User: What chemical problem does a binder face on this polymer-forming cytoskeletal protein from Gemmatimonadota?

Advisor: The site is mostly strands, with greasy side chains lying among charges of both signs. A binder has to cover the former without burying the latter unpaired. Every effect on binding described here is a computed judgment of a predicted structure, not a measurement.

User: Here are the sequences.

Target: MAIFSNTPREPEANQMRRRTDHTSLSIIAKDLTVTGDLETEGVVKIEGKVKGVIRAKTQALIAPGALVQGDVHTAEAVVGGRVEGNIHATDRVEVQATAEVQGDVFTRRVVVLEGGSVNGSIKMESARDPKAVPKPEPKPVPELGPKG

Starting design, a 90-residue helical minibinder: SEAPYAEMERLVERFLREIRAARSDEEKRAAADRFKDEMYRRFAGEPDLTELRFNVMTEVSRLLEAGDPAEREERAEEILREAREARRRR

A model of the two together, with the target as the first chain:
């Protein structure tokens, strides 16, 4: 029952823990249908159906067989199901082979796997300059080898 | 093939070594950013790994929020355990 510590002054460590808890995970189960908006500071996995806007600060996974009718706002989106709406993912979007997106995708990076579909525009904001990254891989083609 | 699960486990192990060696929050975040980029580049074409990647990335976020070394180590062990269990089931 020694509950209180009289040391509330932990400068840096306390700044890291001010939010207290860890990234939350919310799951919309396969047999659940939500009408309304979802908002979380953490991550969300949609296995069921959502009619409304999804705002997941960190990650959104739309599982195969899931349906989202509304926009998705997140940092990273992995889409294996169907989204009827726009996807705004500040970092990246992955459209898997089972996925179907009816709407626009706004992100910095995107991959659309064979079989996946996006019926809309993909707009990649702030695409980095293709800097001439020095590839320290010195392996040109060695077809000229002395033997050939 | 099962090679992607083995590769992910190796990437997790490398990430955890970088986290353990990091001396600042900035170094930890840089390690996590590199890990996220590798996970994306190597495994976006592996749909069977989607759940594992999602769970691992969730735990990485929790690891970065951990304030003390013991909690970070517990989170690190959980991440590695999840990768190993996923590999074994394949």
């Amino acid at each position: 029952m020694a509950i209180f510590s009289n040391t509330p002054r932990e400068p840096e460590a306390n700044q890291m823990r001010r939010r207290t808890d860890h990234t939350s995970l919310s799951i919309i189960a396969k047999d659940l249908t939500v009408t309304g908006d979802l908002e979380t500071e953490g991550v969300v996995k949609i296995e069921g159906k959502v009619k409304g806007v999804i705002r997941a600060k960190t990650q959104a996974l739309i599982a195969p067989g899931a349906l989202v009718q509304g926009d998705v706002h997140t940092a990273e989106a992995v889409v294996g199901g169907r989204v009827e709406g726009n996807i705004h993912a500040t970092d990246r979007v992955e459209v898997q082979a089972t996925a179907e997106v009816q709407g626009d995708v706004f992100t910095r990076r995107v991959v659309v796997l064979e079989g996946g579909s996006v019926n809309g525009s993909i707009k990649m904001e702030s695409a980095r300059d293709p800097k001439a990254v020095p590839k320290p891989e010195p392996k040109p083609v060695p077809e000229l080898g002395p033997k050939g | 093939s099962e090679a992607p699960y083995a590769e992910m486990e190796r990437l997790v192990e490398r990430f955890l070594r970088e986290i353990r060696a990091a001396r600042s929050d900035e170094e930890k975040r840089a390690a996590a950013d590199r890990f996220k980029d590798e996970m994306y580049r190597r495994f976006a074409g592996e749909p069977d790994l989607t759940e594992l990647r999602f769970n691992v990335m969730t735990e990485v976020s929790r690891l970065l929020e951990a304030g003390d070394p013991a909690e970070r180590e517990e989170r690190a062990e959980e991440i590695l355990r999840e990768a190993r269990e996923a590999r074994r089931r394949r």

What happens with binder lysine 36 to asparagine and arginine 75 to glutamine?

Advisor: Lys36 forms a salt bridge with target Glu76, and Arg75 grazes target His22. Predicted binding is sharply reduced, with no reliable placement of the binder. Losing the charge pair may matter, but the replacements are not separated.

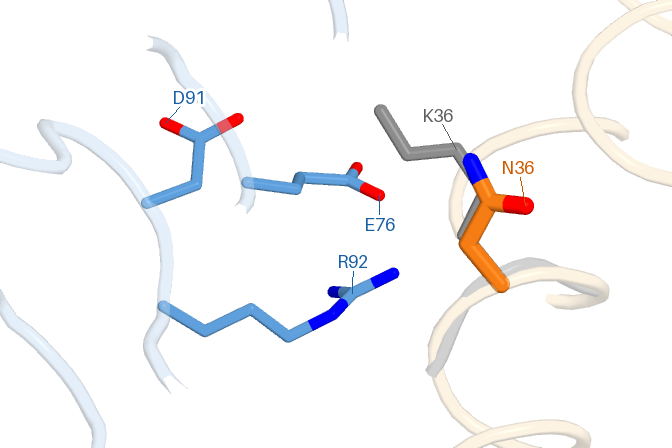
Lysine 36 to asparagine near target Glu76, Asp91 and Arg92, with the old side chain gray, the new one orange and target residues blue. In every panel, a dashed line is a polar contact in that particular model; the discussion ignores those that don't recur across predictions.

User: And aspartate 25 to glutamate, glutamate 65 to serine and arginine 75 to methionine?

Advisor: Asp25 has no lasting contact and Arg75 only a faint one, but Glu65 lies against target His22 and Thr23, hydrogen bonding to the threonine and its backbone. This variant is far less likely to bind, by the model, and its position is uncertain. Serine may be too short to hold that loop.

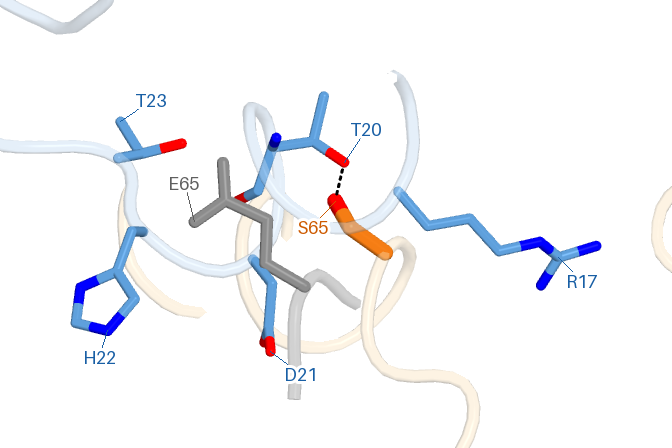
Glutamate 65 to serine beside target Asp21, His22 and Thr23.

User: What about asparagine 55 to tyrosine?

Advisor: Asn55, on the third helix, makes no consistent contact. Predicted binding is improved, and this variant becomes the incumbent, the best design so far. Tyr55 rests on target Leu25 and hydrogen bonds to target Lys45. Its greasy ring and polar tip probably suit this mixed patch.

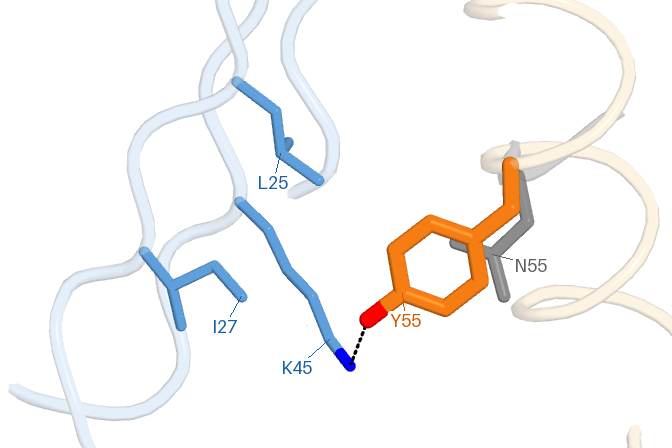
Asparagine 55 to tyrosine with target Leu25, Ile27 and Lys45.

User: Threonine 50 to leucine, arginine 62 to threonine and glutamate 65 to serine?

Advisor: Thr50 hydrogen bonds to target Gln96, while Arg62 and Glu65 both touch target His22 and bond to the backbone of target Thr23. The variant badly underperforms the incumbent in silico. No dependable complex emerges, perhaps because several hydrogen bonds are disturbed together.

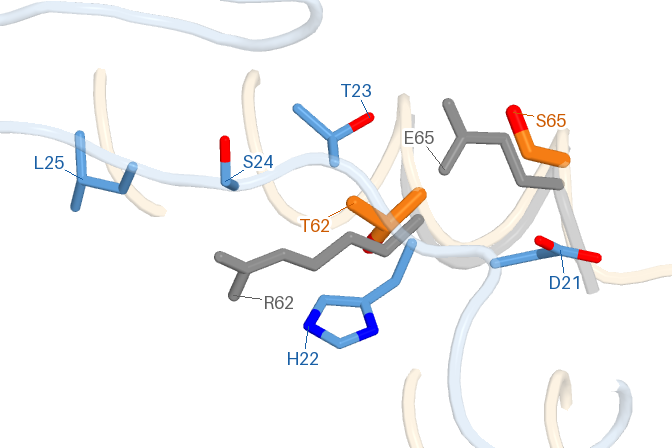
Glutamate 65 to serine and arginine 62 to threonine along target Asp21 to Leu25.

User: How do methionine 57 to lysine and serine 61 to alanine fare?

Advisor: Met57 only brushes target Gln59, and Ser61 brushes target Thr23 and Thr58. Predicted binding is greatly improved, so both join the incumbent. Lys57 lies along target Gln59 and pairs with target Glu76, while Ala61 sits against target Thr23. The binder's Thr58 and Phe54 backbone also gain hydrogen bonds to that glutamine. Added charge pairing and a snugger helix are plausible reasons, though neither replacement is isolated.

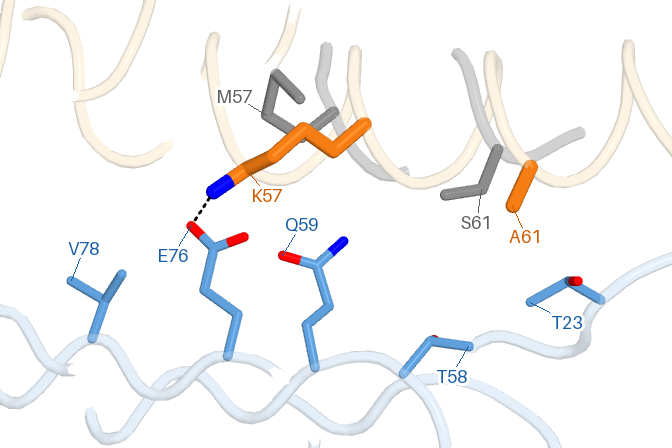
Methionine 57 to lysine and serine 61 to alanine with target Thr23, Gln59 and Glu76.

User: Glutamate 51 to valine, glutamate 74 to leucine and arginine 75 to glutamate?

Advisor: Glu51 pairs with target Lys45, though it lies near the like-charged target Glu47. Glu74 has no regular partner, and Arg75 now leans on target His22. By the model, binding is much less likely, and the arrangement is unresolved. Valine cannot offset the lysine's charge, which may contribute.

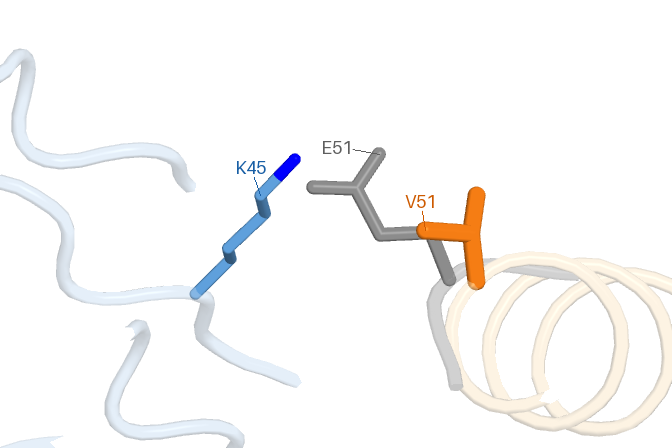
Glutamate 51 to valine beside target Lys45.

User: Suppose we take alanine 44 to asparagine, arginine 62 to tyrosine and glutamate 74 to threonine?

Advisor: Ala44, in a loop, skims target Glu94, Val111 and Leu113. Arg62 holds the target's His22 and Thr23, and Glu74 holds nothing steadily. Predicted binding is heavily reduced, without a trustworthy structure. A rigid ring may be unable to reproduce arginine's backbone hydrogen bond.

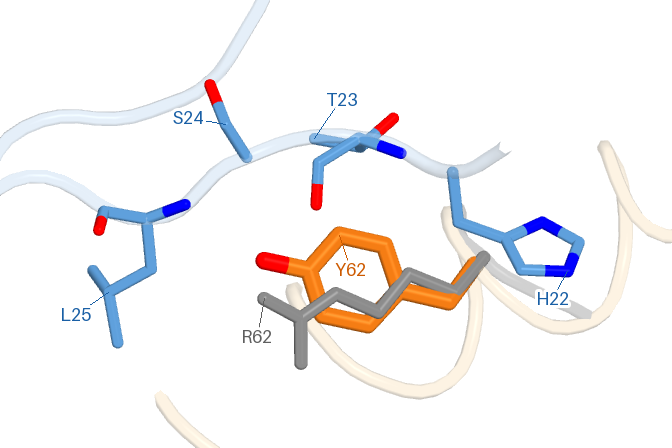
Arginine 62 to tyrosine near target His22, Thr23, Ser24 and Leu25.

User: And alanine 44 to valine with phenylalanine 54 to valine?

Advisor: Ala44 is peripheral, whereas Phe54 nestles among target Leu25, Val43, Val44, Lys45, Gln59 and Leu61. The pair underperforms in silico by a wide margin. Binder Val44 meets target Glu94 and Leu113, but Val54 keeps only target Leu61. The binder shifts, losing Asp37's bridge to target Arg109 and Tyr40's bonds to the target backbone. Valine probably leaves the central hydrophobic patch underfilled.

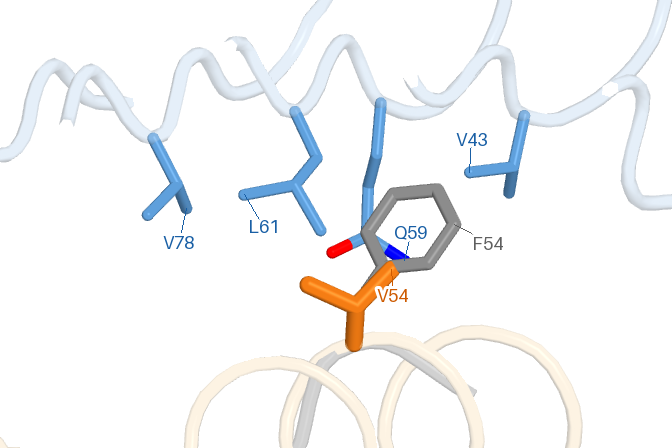
Phenylalanine 54 to valine with target Val43, Gln59, Leu61 and Val78.

User: Lysine 36 to arginine, alanine 70 to phenylalanine and glutamate 71 to alanine?

Advisor: In the incumbent, Lys36 just reaches target Arg92, Ala70 has no stable contact, and Glu71 hydrogen bonds to target His22. Predicted binding is strongly reduced. Arg36 pairs with target Glu76 but approaches the positive Arg92, and neither Phe70 nor Ala71 engages. Binder Ala44 and Thr50 gain packing, while Tyr40 loses its bonds to the target backbone and Ala61 leaves target Thr23. The new salt bridge apparently cannot offset these disturbances.

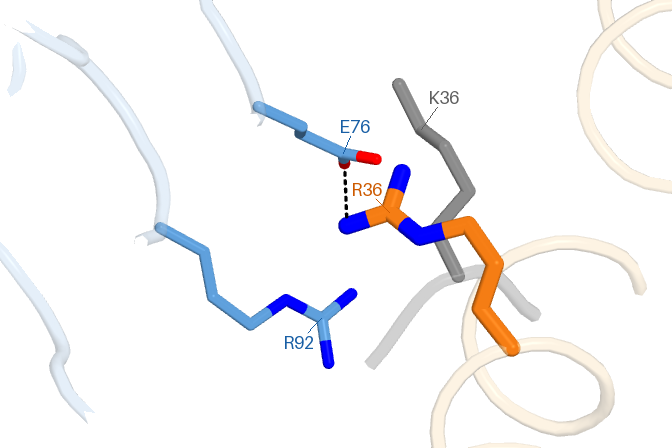
Lysine 36 to arginine with target Glu76 and Arg92.

User: What of phenylalanine 54 to tryptophan, alanine 70 to isoleucine and glutamate 71 to alanine?

Advisor: Phe54 fills the central patch, Ala70 is unengaged, and Glu71 bonds to target His22. The model finds this variant far less likely to bind and cannot place it firmly. Tryptophan may be too bulky, although the loss of Glu71 could also count.

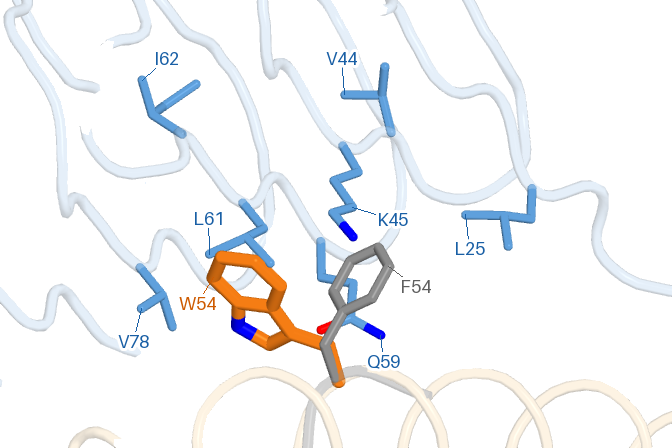
Phenylalanine 54 to tryptophan among target Leu25, Val44, Lys45, Gln59 and Leu61.

User: Alanine 66 to arginine?

Advisor: Ala66, in a loop, lightly touches target His22. Predicted binding is reduced. Arg66 forms a salt bridge with target Asp21, but binder Arg62 and Glu71 lose their contacts with the histidine. The long side chain seems to disrupt more than it adds.

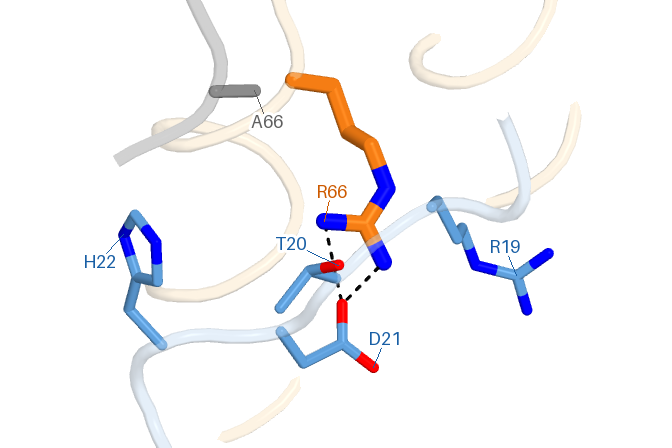
Alanine 66 to arginine near target Arg19, Thr20, Asp21 and His22.

User: Arginine 41 to glutamate?

Advisor: Arg41, on the second helix, has no persistent partner. Predicted binding is essentially unchanged, so the incumbent stays. Glu41 does pair with target Arg109, but an exposed salt bridge may barely repay the cost of displacing water.

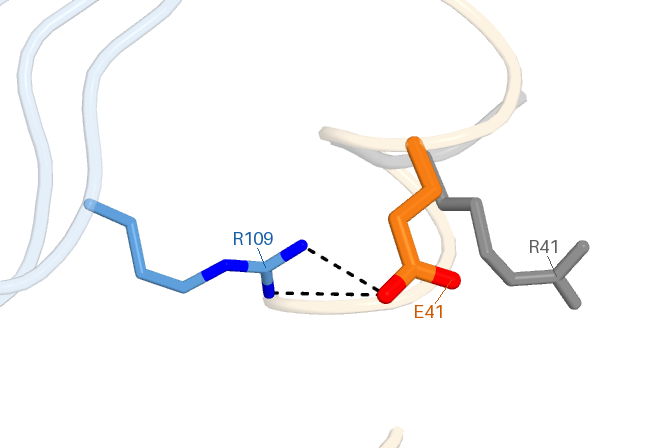
Arginine 41 to glutamate beside target Arg109.

User: Aspartate 37 to leucine, glutamate 65 to lysine and glutamate 71 to arginine?

Advisor: Asp37 bridges target Arg92 and Arg109, while Glu65 and Glu71 hold the target loop around His22. The variant falls far short of the incumbent in silico, with no settled binding mode. Stripping acids from beside target arginines and backbone hydrogen bond donors is a likely cause.

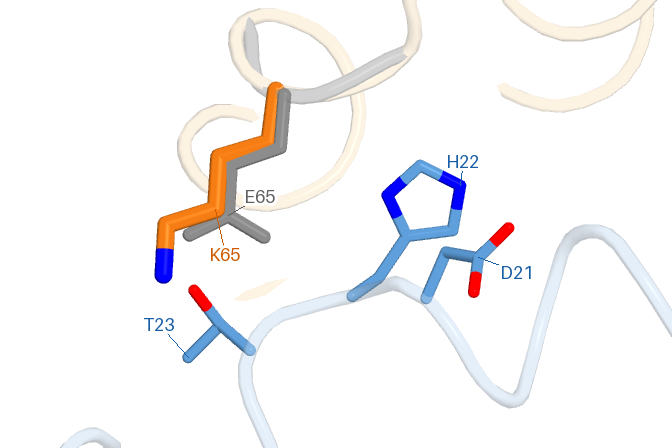
Glutamate 65 to lysine near target Asp21, His22 and Thr23.

User: Glutamate 51 to lysine, alanine 66 to leucine and arginine 75 to proline?

Advisor: Glu51 pairs with target Lys45; Ala66 skims target His22 and Arg75 rests on it. Binding is much less likely, by the model, which offers no convincing complex. Lysine facing lysine could repel, and proline could break the fourth helix.

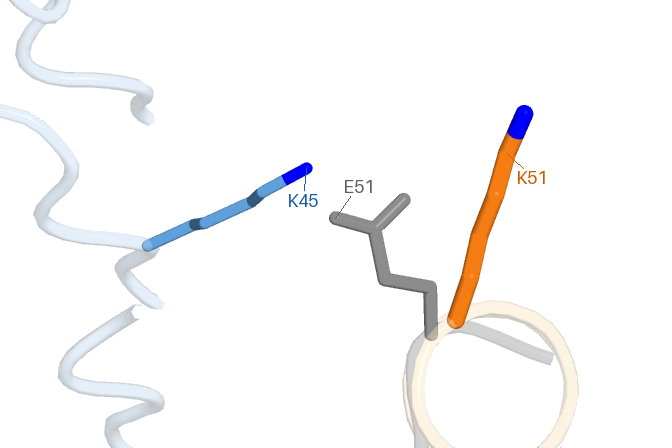
Glutamate 51 to lysine beside target Lys45.

User: How about tyrosine 40 to phenylalanine, arginine 41 to glutamate and glutamate 82 to leucine?

Advisor: Tyr40 lies against target Arg92, Arg109 and Val111 and hydrogen bonds to the backbone of target Val93 and Val111. Arg41 and Glu82 lack steady partners. This variant outperforms the incumbent in silico and replaces it. Phe40 gives up those bonds but extends its packing to target Val93, Glu94 and Val110. Glu41 packs and pairs with target Arg109, and Leu82 stays unengaged. Binder Arg62 slips off target His22, and Lys36 nears target Arg92. Since Glu41 alone made little difference, a better-seated ring is a plausible explanation, but the credit belongs to the combination.

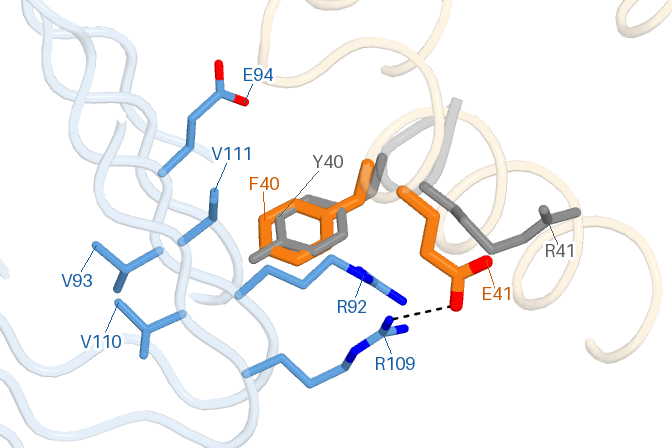
Tyrosine 40 to phenylalanine and arginine 41 to glutamate with target Arg92 to Glu94 and Arg109 to Val111.

User: Alanine 44 to leucine?

Advisor: Ala44 now sits against target Glu94. The variant performs about the same in silico and is not kept. Leu44 contacts target Val111 and Leu113 instead, apparently trading one peripheral contact for others of similar worth.

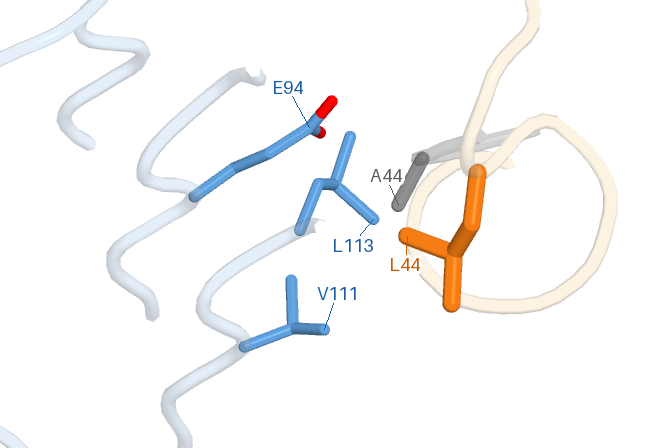
Alanine 44 to leucine with target Glu94, Val111 and Leu113.

User: Aspartate 37 to glutamate with lysine 57 to arginine?

Advisor: Asp37 bridges target Arg92 and Arg109, and Lys57 lies on target Gln59 while pairing with target Glu76. Predicted binding is reduced. Glu37 keeps only Arg92, Arg57 keeps only Glu76, and binder Phe40 loses target Val93 and Val110. The charges are conserved, so length and shape probably matter.

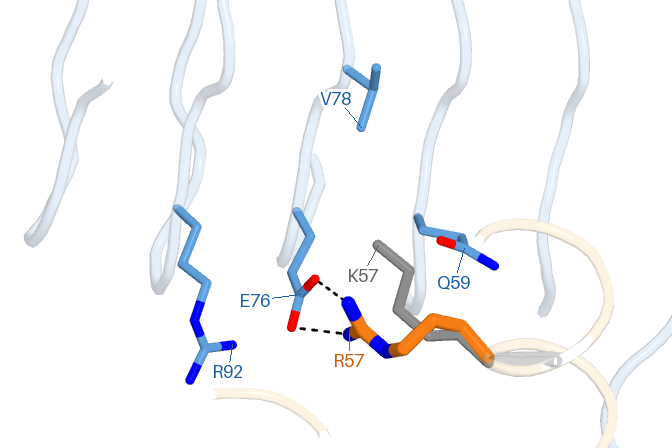
Lysine 57 to arginine with target Gln59, Glu76, Val78 and Arg92.

User: Phenylalanine 40 to tyrosine, glutamate 41 to arginine and lysine 57 to methionine?

Advisor: Phe40 spans the target strands carrying Arg92 and Val111, Glu41 pairs with target Arg109, and Lys57 with target Glu76. Restoring these starting residues makes binding far less likely, by the model. Tyr40 retains only Arg92 and Val111, Arg41 disengages, and Met57 merely grazes target Gln59, which loses its hydrogen bonds to binder Phe54 and Thr58. With Ala61 still present, this suggests that Lys57 supports that network.

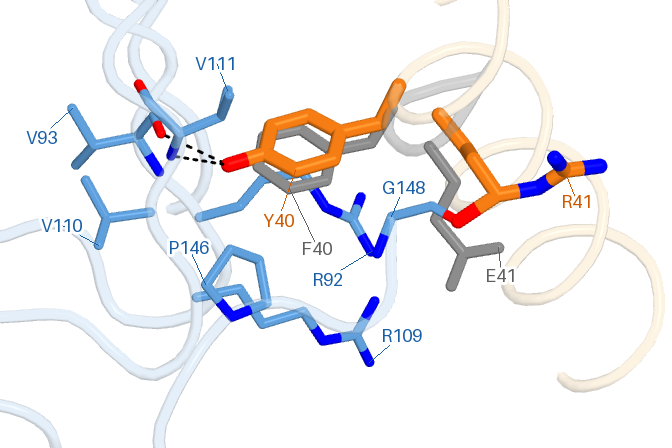
Phenylalanine 40 to tyrosine and glutamate 41 to arginine near target Arg92, Val93, Arg109, Val110 and Val111.

User: Which design comes out best, and what does this target want?

Advisor: The best carries Phe40, Glu41, Tyr55, Lys57, Ala61 and Leu82. Its interface is confidently modelled, and its predicted binding is greatly improved over the start.

Final design: SEAPYAEMERLVERFLREIRAARSDEEKRAAADRFKDEMFERFAGEPDLTELRFYVKTEVARLLEAGDPAEREERAEEILRLAREARRRR

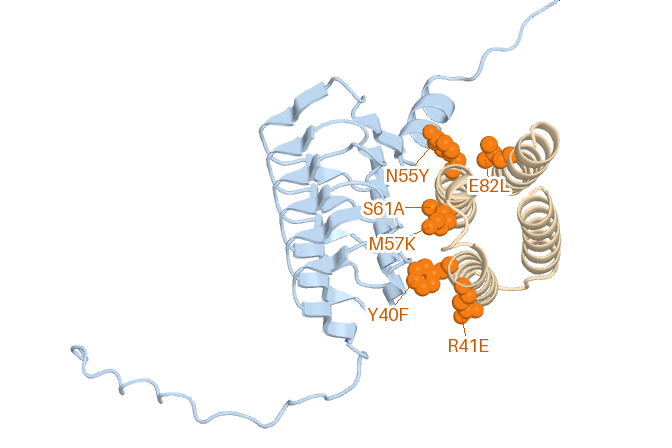
The whole final complex, with the target pale blue, the binder pale orange and side chains that differ from the start as orange spheres.

The predictions favor aromatic anchors on the binder: Phe54 over the target's Leu25, Val43 and Leu61, Tyr55 between target Leu25 and Lys45, and Phe40 across the strands bearing target Arg92 and Val111.

Around them, they favor well-fitted charges: binder Asp37 toward target Arg92 and Arg109, Glu51 toward target Lys45, and Lys57 toward target Glu76. The starting pair between binder Arg53 and target Glu94 persists but is untested. At the target's His22 and Thr23, they favor a small residue at binder position 61 and the long hydrogen-bonding side chains of Arg62 and Glu65.

They argue against resizing Phe54, removing or lengthening the paired charges, and crowding that loop, though most of this evidence comes from combined replacements. An extra salt bridge or greasy contact at the rim does not by itself improve predicted binding.